# A nanobody against a quinoa DUF4283 domain

This site asks a binder to solve two chemical problems at once. Its helical surface mixes acidic side chains, which need water or polar partners, with hydrophobic ones that favor burial. Beside it runs a strand offering more nonpolar surface and backbone hydrogen bonds.

The target is a DUF4283 domain-containing protein from Chenopodium quinoa, possibly just one domain of it: MVFKQTPMWVRLLDVPLKKRSLEVMYDVGEFLGGFIEADESDPLGWRDSLRIKILVDINKPLRRGLFLAMGKNQSRWVDINYERLADF

The starting binder is a 120-residue nanobody (VHH): EVQLVESGGGLVQPGGSLRLSCAASGFSISSYAMAWFRQAPGKEREFVAESYSANIFRYGASVVGRFTMSRDDSKNTVYLQMNSLRAEDTAVYYCAARLRRSRSGEFQYWGQGTLVTVSS

Backbone model:
Amino acid sequence: MVFKQTPMWVRLLDVPLKKRSLEVMYDVGEFLGGFIEADESDPLGWRDSLRIKILVDINKPLRRGLFLAMGKNQSRWVDINYERLADF
Amino acid sequence: EVQLVESGGGLVQPGGSLRLSCAASGFSISSYAMAWFRQAPGKEREFVAESYSANIFRYGASVVGRFTMSRDDSKNTVYLQMNSLRAEDTAVYYCAARLRRSRSGEFQYWGQGTLVTVSS
Repeated sequence: MVFKQTPMWVRLLDVPLKKRSLEVMYDVGEFLGGFIEADESDPLGWRDSLRIKILVDINKPLRRGLFLAMGKNQSRWVDINYERLADF
Repeated sequence: EVQLVESGGGLVQPGGSLRLSCAASGFSISSYAMAWFRQAPGKEREFVAESYSANIFRYGASVVGRFTMSRDDSKNTVYLQMNSLRAEDTAVYYCAARLRRSRSGEFQYWGQGTLVTVSS
């Protein structure tokens, strides 16, 4: 069986600055289907979202979010916005 | 030999709390997604929670907001904090492990389970 995957930019909303790391971006990208790259164009963190490029299986339901660990057995919901869904 | 051993189950009143533990041996959980499932008598096994990694967690719709999973890779152990317990949470709770990169997504290691009973 051949799965159709496409590269897609996604935004992770409301990720705290202390969790904005390559480790977290890689983990999220792998969780979502495969990490390709992070967007380093916003190195100052002025935007309220992290932007990563991932492989998306367009034949499967898209995950709308995840819980990101915050330490001390706490987690925060992080929304995932797929940049090109409106164009399809 | 690979083992997952759950503990912390017991009898608790509705509205109460309970904390489950799952100790792994024979492998390091650091490369694994770890999960909790439950099965009540006469029902299919139900997904409860997953720790994909130290950073990423997800929850079944029936428990989100009430249950919190955590993991401690240095102790090779995962936990499930269960708050605001209800009668429908009564079940045997199982710990399970899968490699993150497994294409099947199937959990390969399972514990024996620990019984949680929520009753007045």

Numbering runs sequentially along each chain, without an antibody scheme. All structures and binding outcomes here are computed, not measured. Each candidate is built from, and compared with, the best design so far, called the parent.

At the start, the binder's CDR2 makes most of the contacts, with its Asn55 and Phe57 pairing backbone to backbone with target Ala69 and Phe67.

## 1. p.Ser53Tyr/p.Arg101Phe

Two polar binder residues become aromatic. Ser53 in CDR2 hydrogen-bonds to target Asp27, and Arg101 in CDR3 to target Tyr26. The model says the pair greatly weakens the interface, and the parent stays. No reliable pose emerges. Phenylalanine cannot replace arginine's hydrogen bond, and tyrosine may be too large for the serine's place.

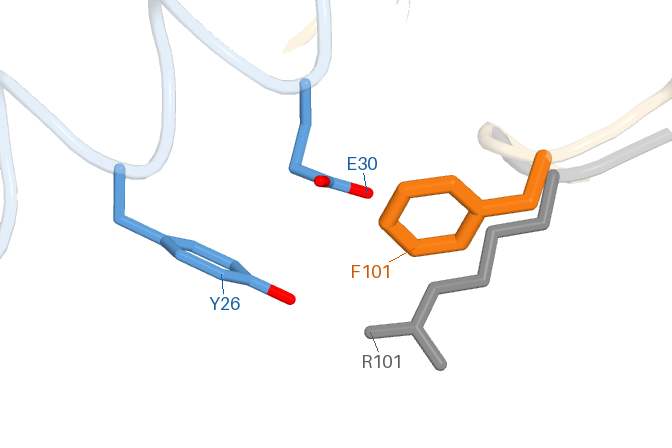
p.Arg101Phe laid onto the parent's pose near target Tyr26 and Glu30, with the old side chain gray, the new one orange and target residues blue. Dashes in these pictures mark polar contacts in a single prediction; some don't hold up in repeat predictions, and the text doesn't count them.

## 2. p.Tyr52Arg

Binder Tyr52, in CDR2, rests against target Glu30 and Phe31. The predicted outcome of arginine here is a large loss of binding, so it is dropped. The model cannot place the binder with confidence. Although nearby acids might seem to invite a positive charge, the ring against Phe31 probably matters more.

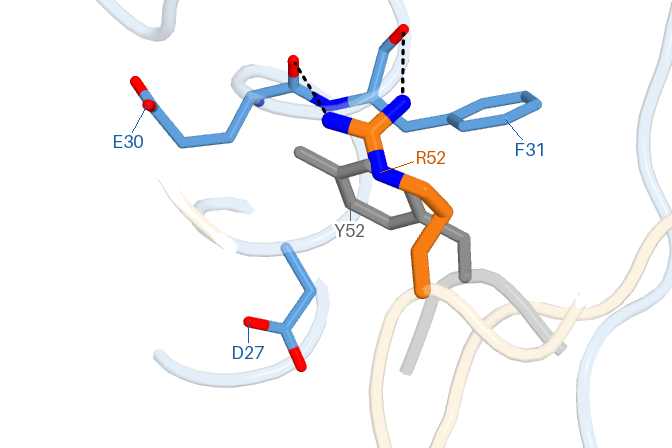
p.Tyr52Arg with target Asp27, Glu30 and Phe31.

## 3. p.Tyr52His/p.Asn55Tyr

This candidate changes the binder's ring on target Glu30 and Phe31, along with Asn55, which bonds to target Asp27 and the Ala69 backbone. As I read the prediction, it is a major loss for binding, and the parent stands. Its pose is uncertain. Histidine offers a smaller, more polar ring, while tyrosine may crowd the amide's site; either could be responsible.

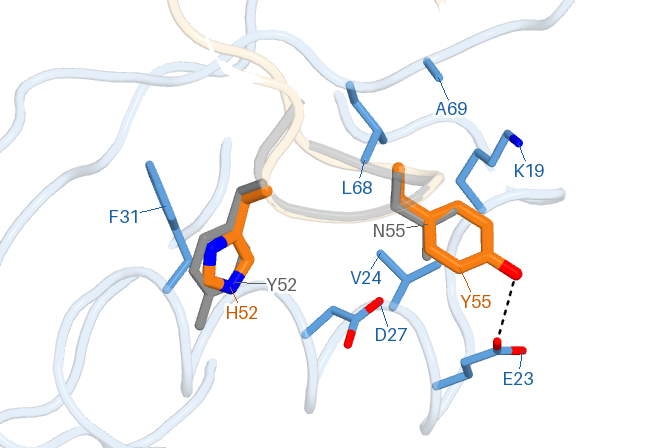
p.Tyr52His/p.Asn55Tyr with target residues including Glu23, Asp27, Phe31 and Ala69.

## 4. p.Ile56Met/p.Arg58Trp

In CDR2, binder Ile56 nestles among target Asp27, Val28, Phe31 and Leu66. Binder Arg58 touches target Phe31 and Arg63, bringing two positive charges close. The model says these mutations sharply weaken the interface, and neither is kept. There is no dependable pose to inspect. Tryptophan removes the like charge, but long, flexible methionine may fit poorly where a branched residue sat.

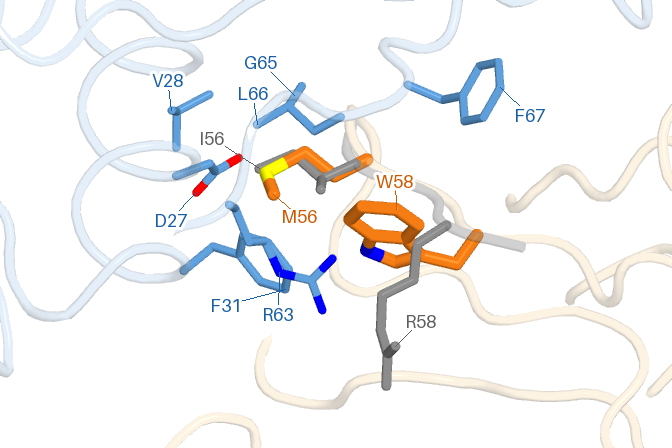
p.Ile56Met/p.Arg58Trp with target residues including Val28, Phe31, Arg63 and Leu66.

## 5. p.Asn55Tyr/p.Ile56Leu

Binder Asn55, the partner of target Asp27 and Ala69, changes together with Ile56, which lies between the target's helix and strand. The computed outcome is a steep loss of binding, leaving the parent in place. No convincing complex forms in the model. Leucine preserves size but moves the branch point, and tyrosine removes the amide, so the cause is unresolved.

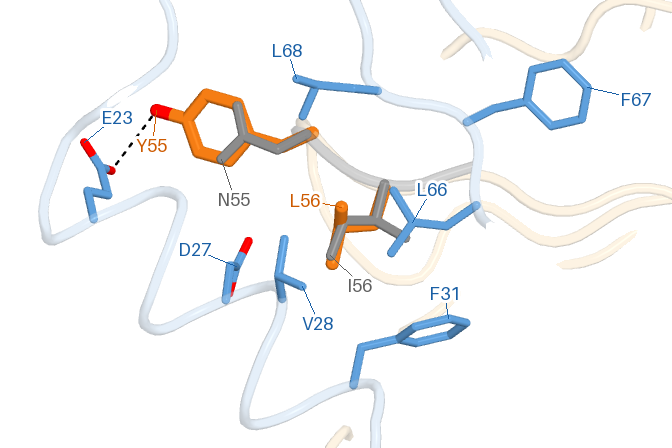
p.Asn55Tyr/p.Ile56Leu with target residues including Asp27, Val28, Phe31 and Leu66.

## 6. p.Ser53Lys/p.Ala54Leu

Two small CDR2 residues grow: Ser53, bonded to target Asp27, and Ala54, which only grazes target Ala69. I take the prediction as a heavy loss for binding, and the pair is set aside. The binder's placement is unreliable. Lysine could in principle pair with Asp27, but this stretch of loop may lack room for the added bulk.

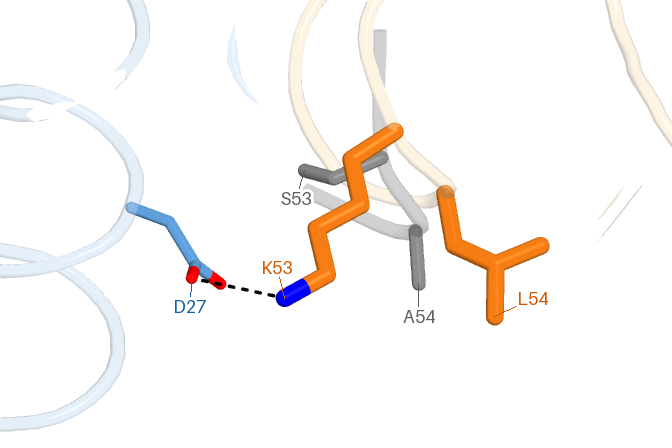
p.Ser53Lys/p.Ala54Leu with target Asp27.

## 7. p.Ile56Tyr/p.Tyr59Trp

Both binder positions take larger aromatics. Ile56 contacts the patch around target Val28 and Phe31, while Tyr59 in CDR2 leans on target Phe67. The model says the interface is much weaker, so the parent remains. Without a trustworthy pose, crowding at either position is only a plausible explanation.

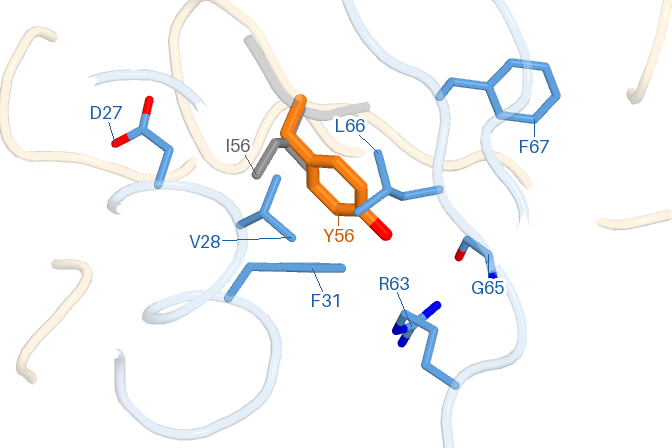
p.Ile56Tyr laid onto the parent's pose, with target residues including Val28, Phe31, Leu66 and Phe67.

## 8. p.Tyr52Ser/p.Ile56Trp

The binder gives up its ring on target Glu30 and Phe31 and gains one at position 56, beside target Val28 and Leu66. The predicted result is a large loss of binding, and the candidate is discarded.

Trp56 keeps isoleucine's partners, adds target Val24, Phe67, Leu68 and Val78, and bonds to the Val24 backbone. Binder Ser53 and Asn55 also gain packing. However, Ser52 scarcely reaches target Phe31, and binder Arg101 loses target Tyr26. The extra contacts apparently cannot offset those losses, or come with strain.

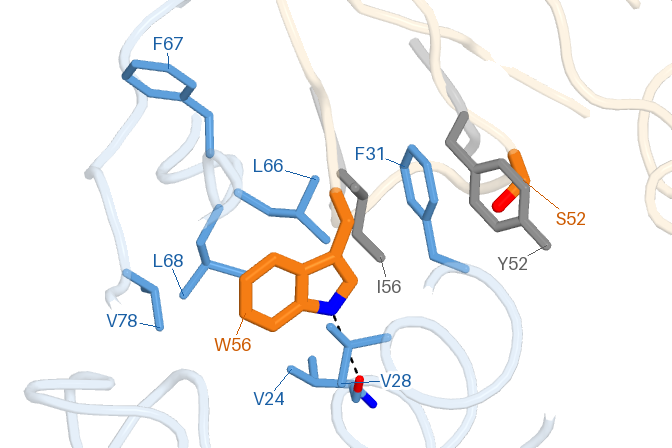
p.Tyr52Ser/p.Ile56Trp with target residues including Val24, Phe31, Leu66 and Val78.

## 9. p.Tyr59Gln/p.Arg101Val

Binder Tyr59 covers target Phe67, and binder Arg101 bonds to target Tyr26. To my eye, the prediction for replacing both is a severe loss for binding, and the parent is retained. The model settles on no credible pose. Removing an aromatic contact and a hydrogen bond together may leave the edges of the interface unsupported.

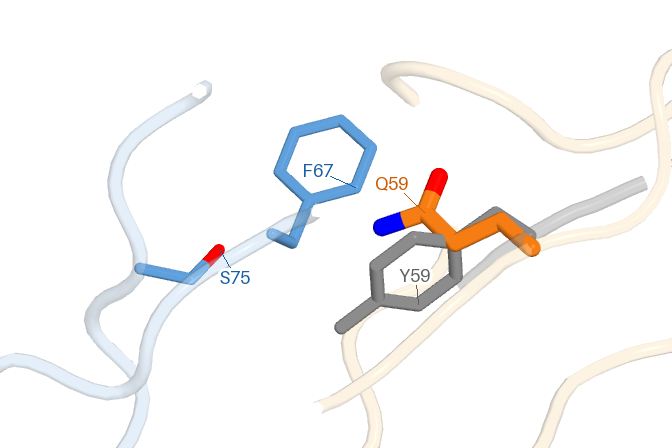
p.Tyr59Gln with target Phe67 and Ser75.

## 10. p.Asn55Ser/p.Tyr59Ile

Binder Asn55 engages target Asp27 and Ala69, and binder Tyr59 lies against target Phe67. The model says these smaller replacements weaken the interface substantially, so they go no further. Ser55 preserves the backbone bond to Ala69 but loses Asp27, while Ile59 still touches Phe67. Serine is probably too short to do the amide's job, though isoleucine may also contribute.

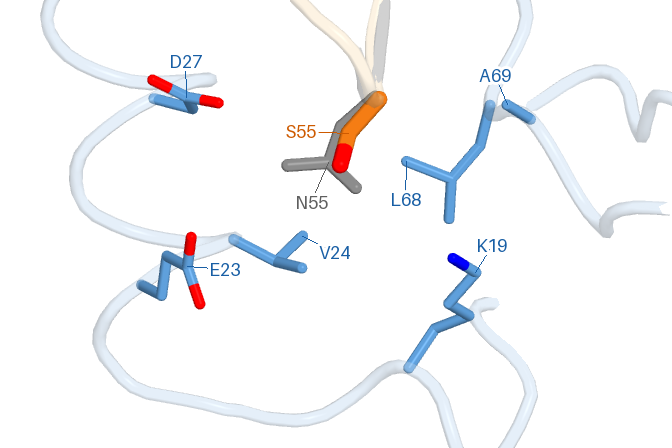
p.Asn55Ser with target residues including Lys19, Glu23, Asp27 and Ala69.

## 11. p.Phe57Leu/p.Arg58Trp

Binder Phe57 pairs with the backbone of target Phe67 and touches Ala69. Binder Arg58 sits against target Phe31 and the like-charged Arg63. The predicted outcome is a gain in binding, and this candidate becomes the parent.

Leu57 keeps both of phenylalanine's interactions, and Trp58 now meets target Leu66 and Trp77. Binder Asn55 adds a bond to target Glu23 and contact with Val24, while framework Thr68 reaches target Asn73. Trading repulsion for hydrophobic packing is a likely benefit, although neither mutation is isolated. Trp58 also appears in candidate 4, which casts suspicion on Met56 there.

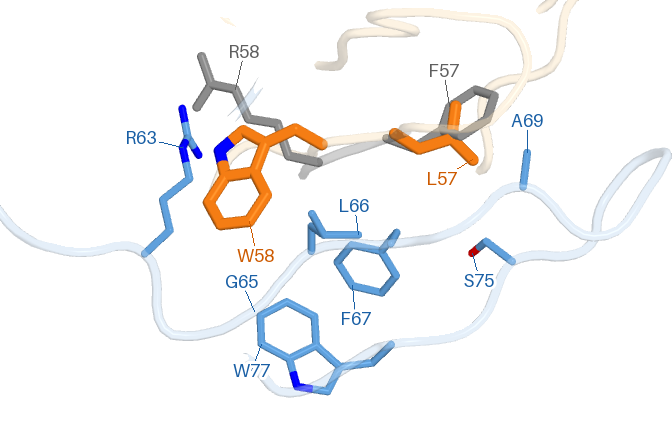
p.Phe57Leu/p.Arg58Trp with target residues including Arg63, Leu66, Phe67 and Trp77.

## 12. p.Glu50Lys/p.Ser53Gly

Binder Glu50, in CDR2, just brushes target Phe31, while Ser53 bonds to target Asp27. I read the modelled effect as a large loss for binding, and the parent holds.

Lys50 puts positive charge near target Arg63, Gly53 hardly contacts Asp27, and binder Asn55 loses target Glu23. Binder Arg100 gains a salt bridge to Asp27, and binder Thr68 gains contacts with target Asn73 and Gln74. Repulsion and the missing hydrogen bonds seem to outweigh these additions.

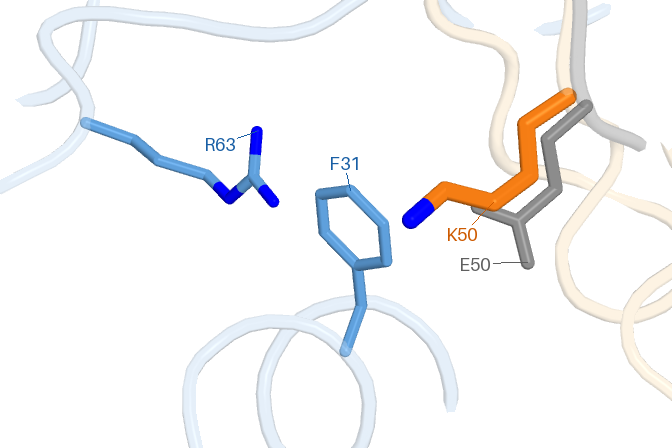
p.Glu50Lys with target Phe31 and Arg63.

## 13. p.Tyr52Phe

This mutation removes only the hydroxyl from the binder's ring on target Glu30 and Phe31. The model says it strengthens the interface, and Phe52 is carried forward. Both contacts persist, and binder Ser53 now also nestles against target Asp27. The hydroxyl may cost desolvation without earning a hydrogen bond. A preference for a nonpolar ring would also fit the arginine, histidine and serine candidates.

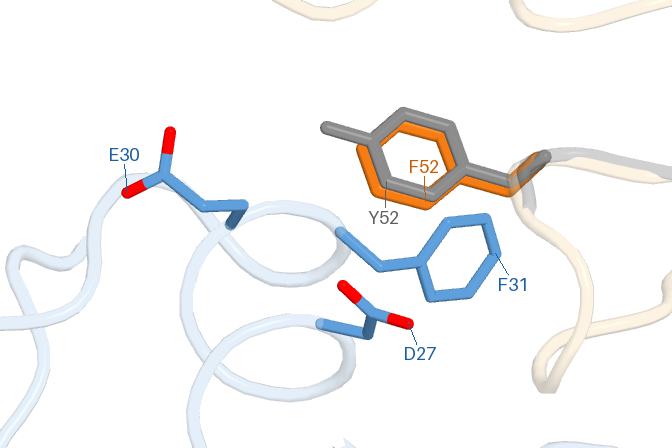
p.Tyr52Phe with target Asp27, Glu30 and Phe31.

## 14. p.Asn55Val/p.Arg101Lys

In this parent, binder Asn55 bonds to target Lys19, Glu23, Asp27 and the Ala69 backbone, and touches Val24. Binder Arg101 bonds to target Tyr26. The computed outcome is a loss of binding, so both original residues stay. Val55 keeps the backbone bond and touches Asp27, but its side chain cannot hydrogen-bond. Lys101 finds no lasting partner. Lost polar contacts at either site could explain the decline.

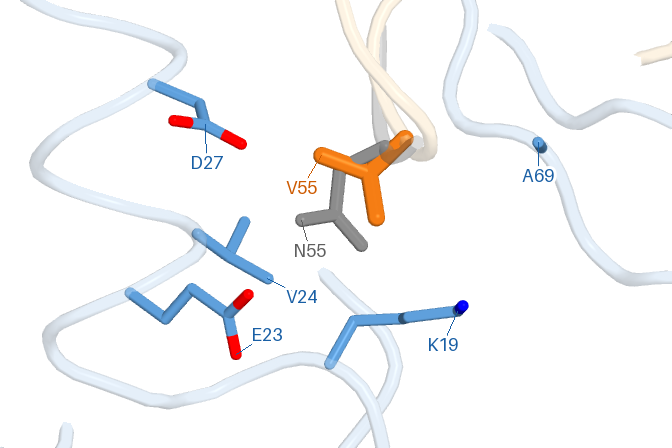
p.Asn55Val with target Lys19, Glu23, Val24, Asp27 and Ala69.

## 15. p.Asn55Thr/p.Ile56Glu

The mutations replace the binder's amide among target Lys19, Glu23 and Asp27, and the isoleucine against target Val28, Phe31 and Leu66. As I see it, the prediction is a drastic loss for binding, and the parent is unchanged. The pose cannot be trusted. Glutamate would bury a charge in a hydrophobic patch beside Asp27, and threonine probably cannot reproduce asparagine's network.

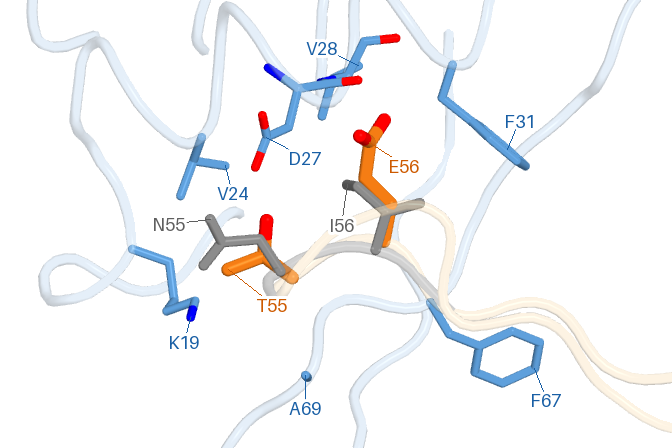
p.Asn55Thr/p.Ile56Glu laid onto the parent's pose, with target residues including Lys19, Asp27, Val28 and Phe31.

## 16. p.Phe52Tyr/p.Arg101Trp

Binder Phe52, on target Glu30 and Phe31, regains its hydroxyl, and Arg101, bonded to target Tyr26, becomes tryptophan. The model says the interface weakens, and neither mutation is adopted. Tyr52 keeps its partners, but binder Ser53 loses its packing on target Asp27, and Trp101 makes no persistent contact. Undoing candidate 13 could account for the loss, so tryptophan's share is unclear.

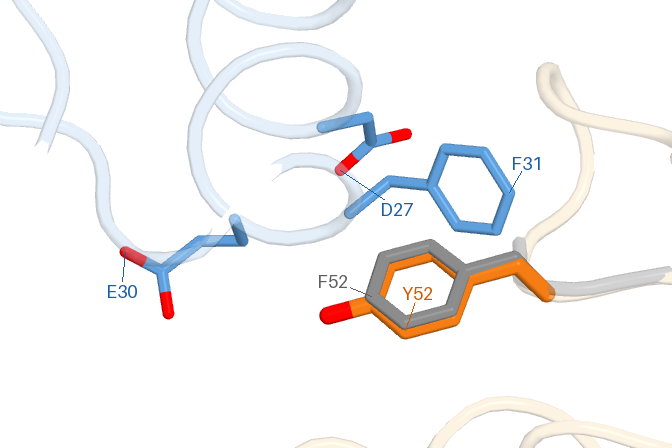
p.Phe52Tyr with target Asp27, Glu30 and Phe31.

## 17. p.Ile56Val/p.Trp58Tyr

Two binder side chains shrink. Ile56 contacts target Asp27, Val28, Phe31 and Leu66, and Trp58 now contacts target Phe31, Leu66 and Trp77. The predicted outcome is a gain in binding, making this the new parent. Val56 and Tyr58 keep exactly the same partners, so the contacts do not explain the gain. Smaller neighbors may share the patch more comfortably, but neither can be credited alone.

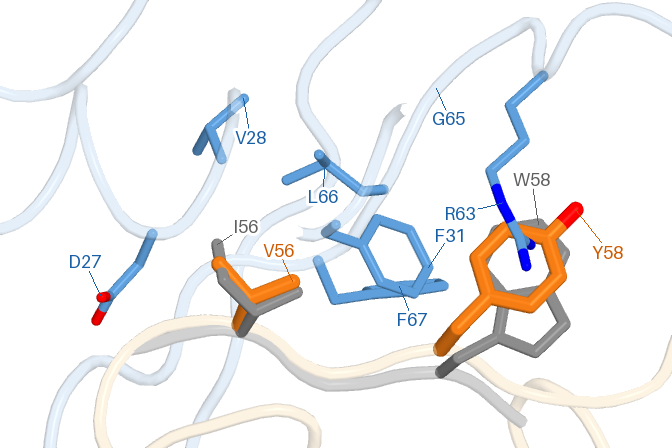
p.Ile56Val/p.Trp58Tyr with target residues including Val28, Phe31, Arg63 and Leu66.

## 18. p.Tyr59Ile

Binder Tyr59 lies against target Phe67. I count the modelled effect of isoleucine as a loss for binding, and tyrosine stays. Ile59 still touches Phe67, but binder Tyr58 loses target Leu66. Tyrosine's ring may help seat its neighbor, and Ile59 may likewise account for part of the loss in candidate 10.

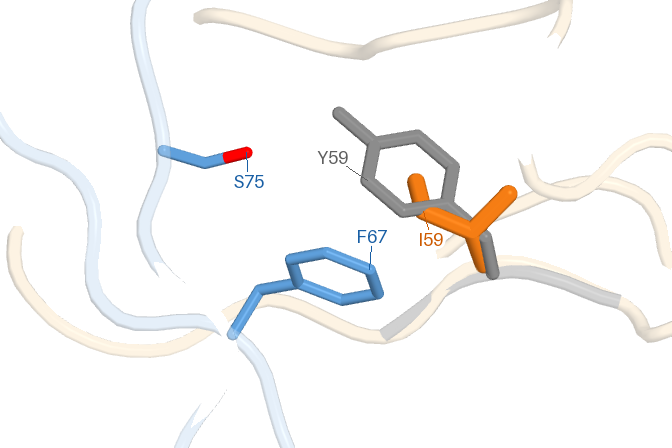
p.Tyr59Ile with target Phe67 and Ser75.

## The resulting design

Candidate 17 is the best overall, carrying p.Tyr52Phe/p.Ile56Val/p.Phe57Leu/p.Arg58Tyr. Its interface is modelled with confidence and predicted to be far better than the starting one.

Its sequence is: EVQLVESGGGLVQPGGSLRLSCAASGFSISSYAMAWFRQAPGKEREFVAESFSANVLYYGASVVGRFTMSRDDSKNTVYLQMNSLRAEDTAVYYCAARLRRSRSGEFQYWGQGTLVTVSS

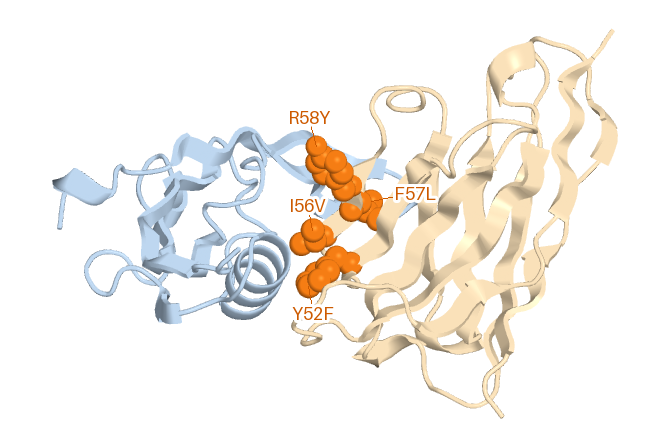
The whole final complex, with the target pale blue, the binder pale orange and side chains that differ from the start as orange spheres.

## What this target wants

The predictions favor a CDR2 that pairs with the target's strand through the backbones of binder residues 55 and 57, with leucine accommodated at 57. Around target Phe31 and Leu66, they favor a nonpolar ring at binder position 52, a compact β-branched residue at 56, and a neutral aromatic at 58 that reaches target Trp77. Binder Tyr59 covers target Phe67 alongside framework Val64, while framework Thr68 and Ser70 meet target Asn73.

On the polar side, they favor small neutral hydrogen bonders: binder Ser53 for target Asp27, and binder Asn55 for target Lys19, Glu23 and Asp27. No candidate replacing binder Arg101 improves, although its bond to target Tyr26 is not among the final contacts.

The predictions argue against positive charge near target Arg63, charge at binder positions 52 and 56, and added bulk from 53 through 56. Only the preferences at 52 and 59 rest on single mutations; the others are inferred from pairs.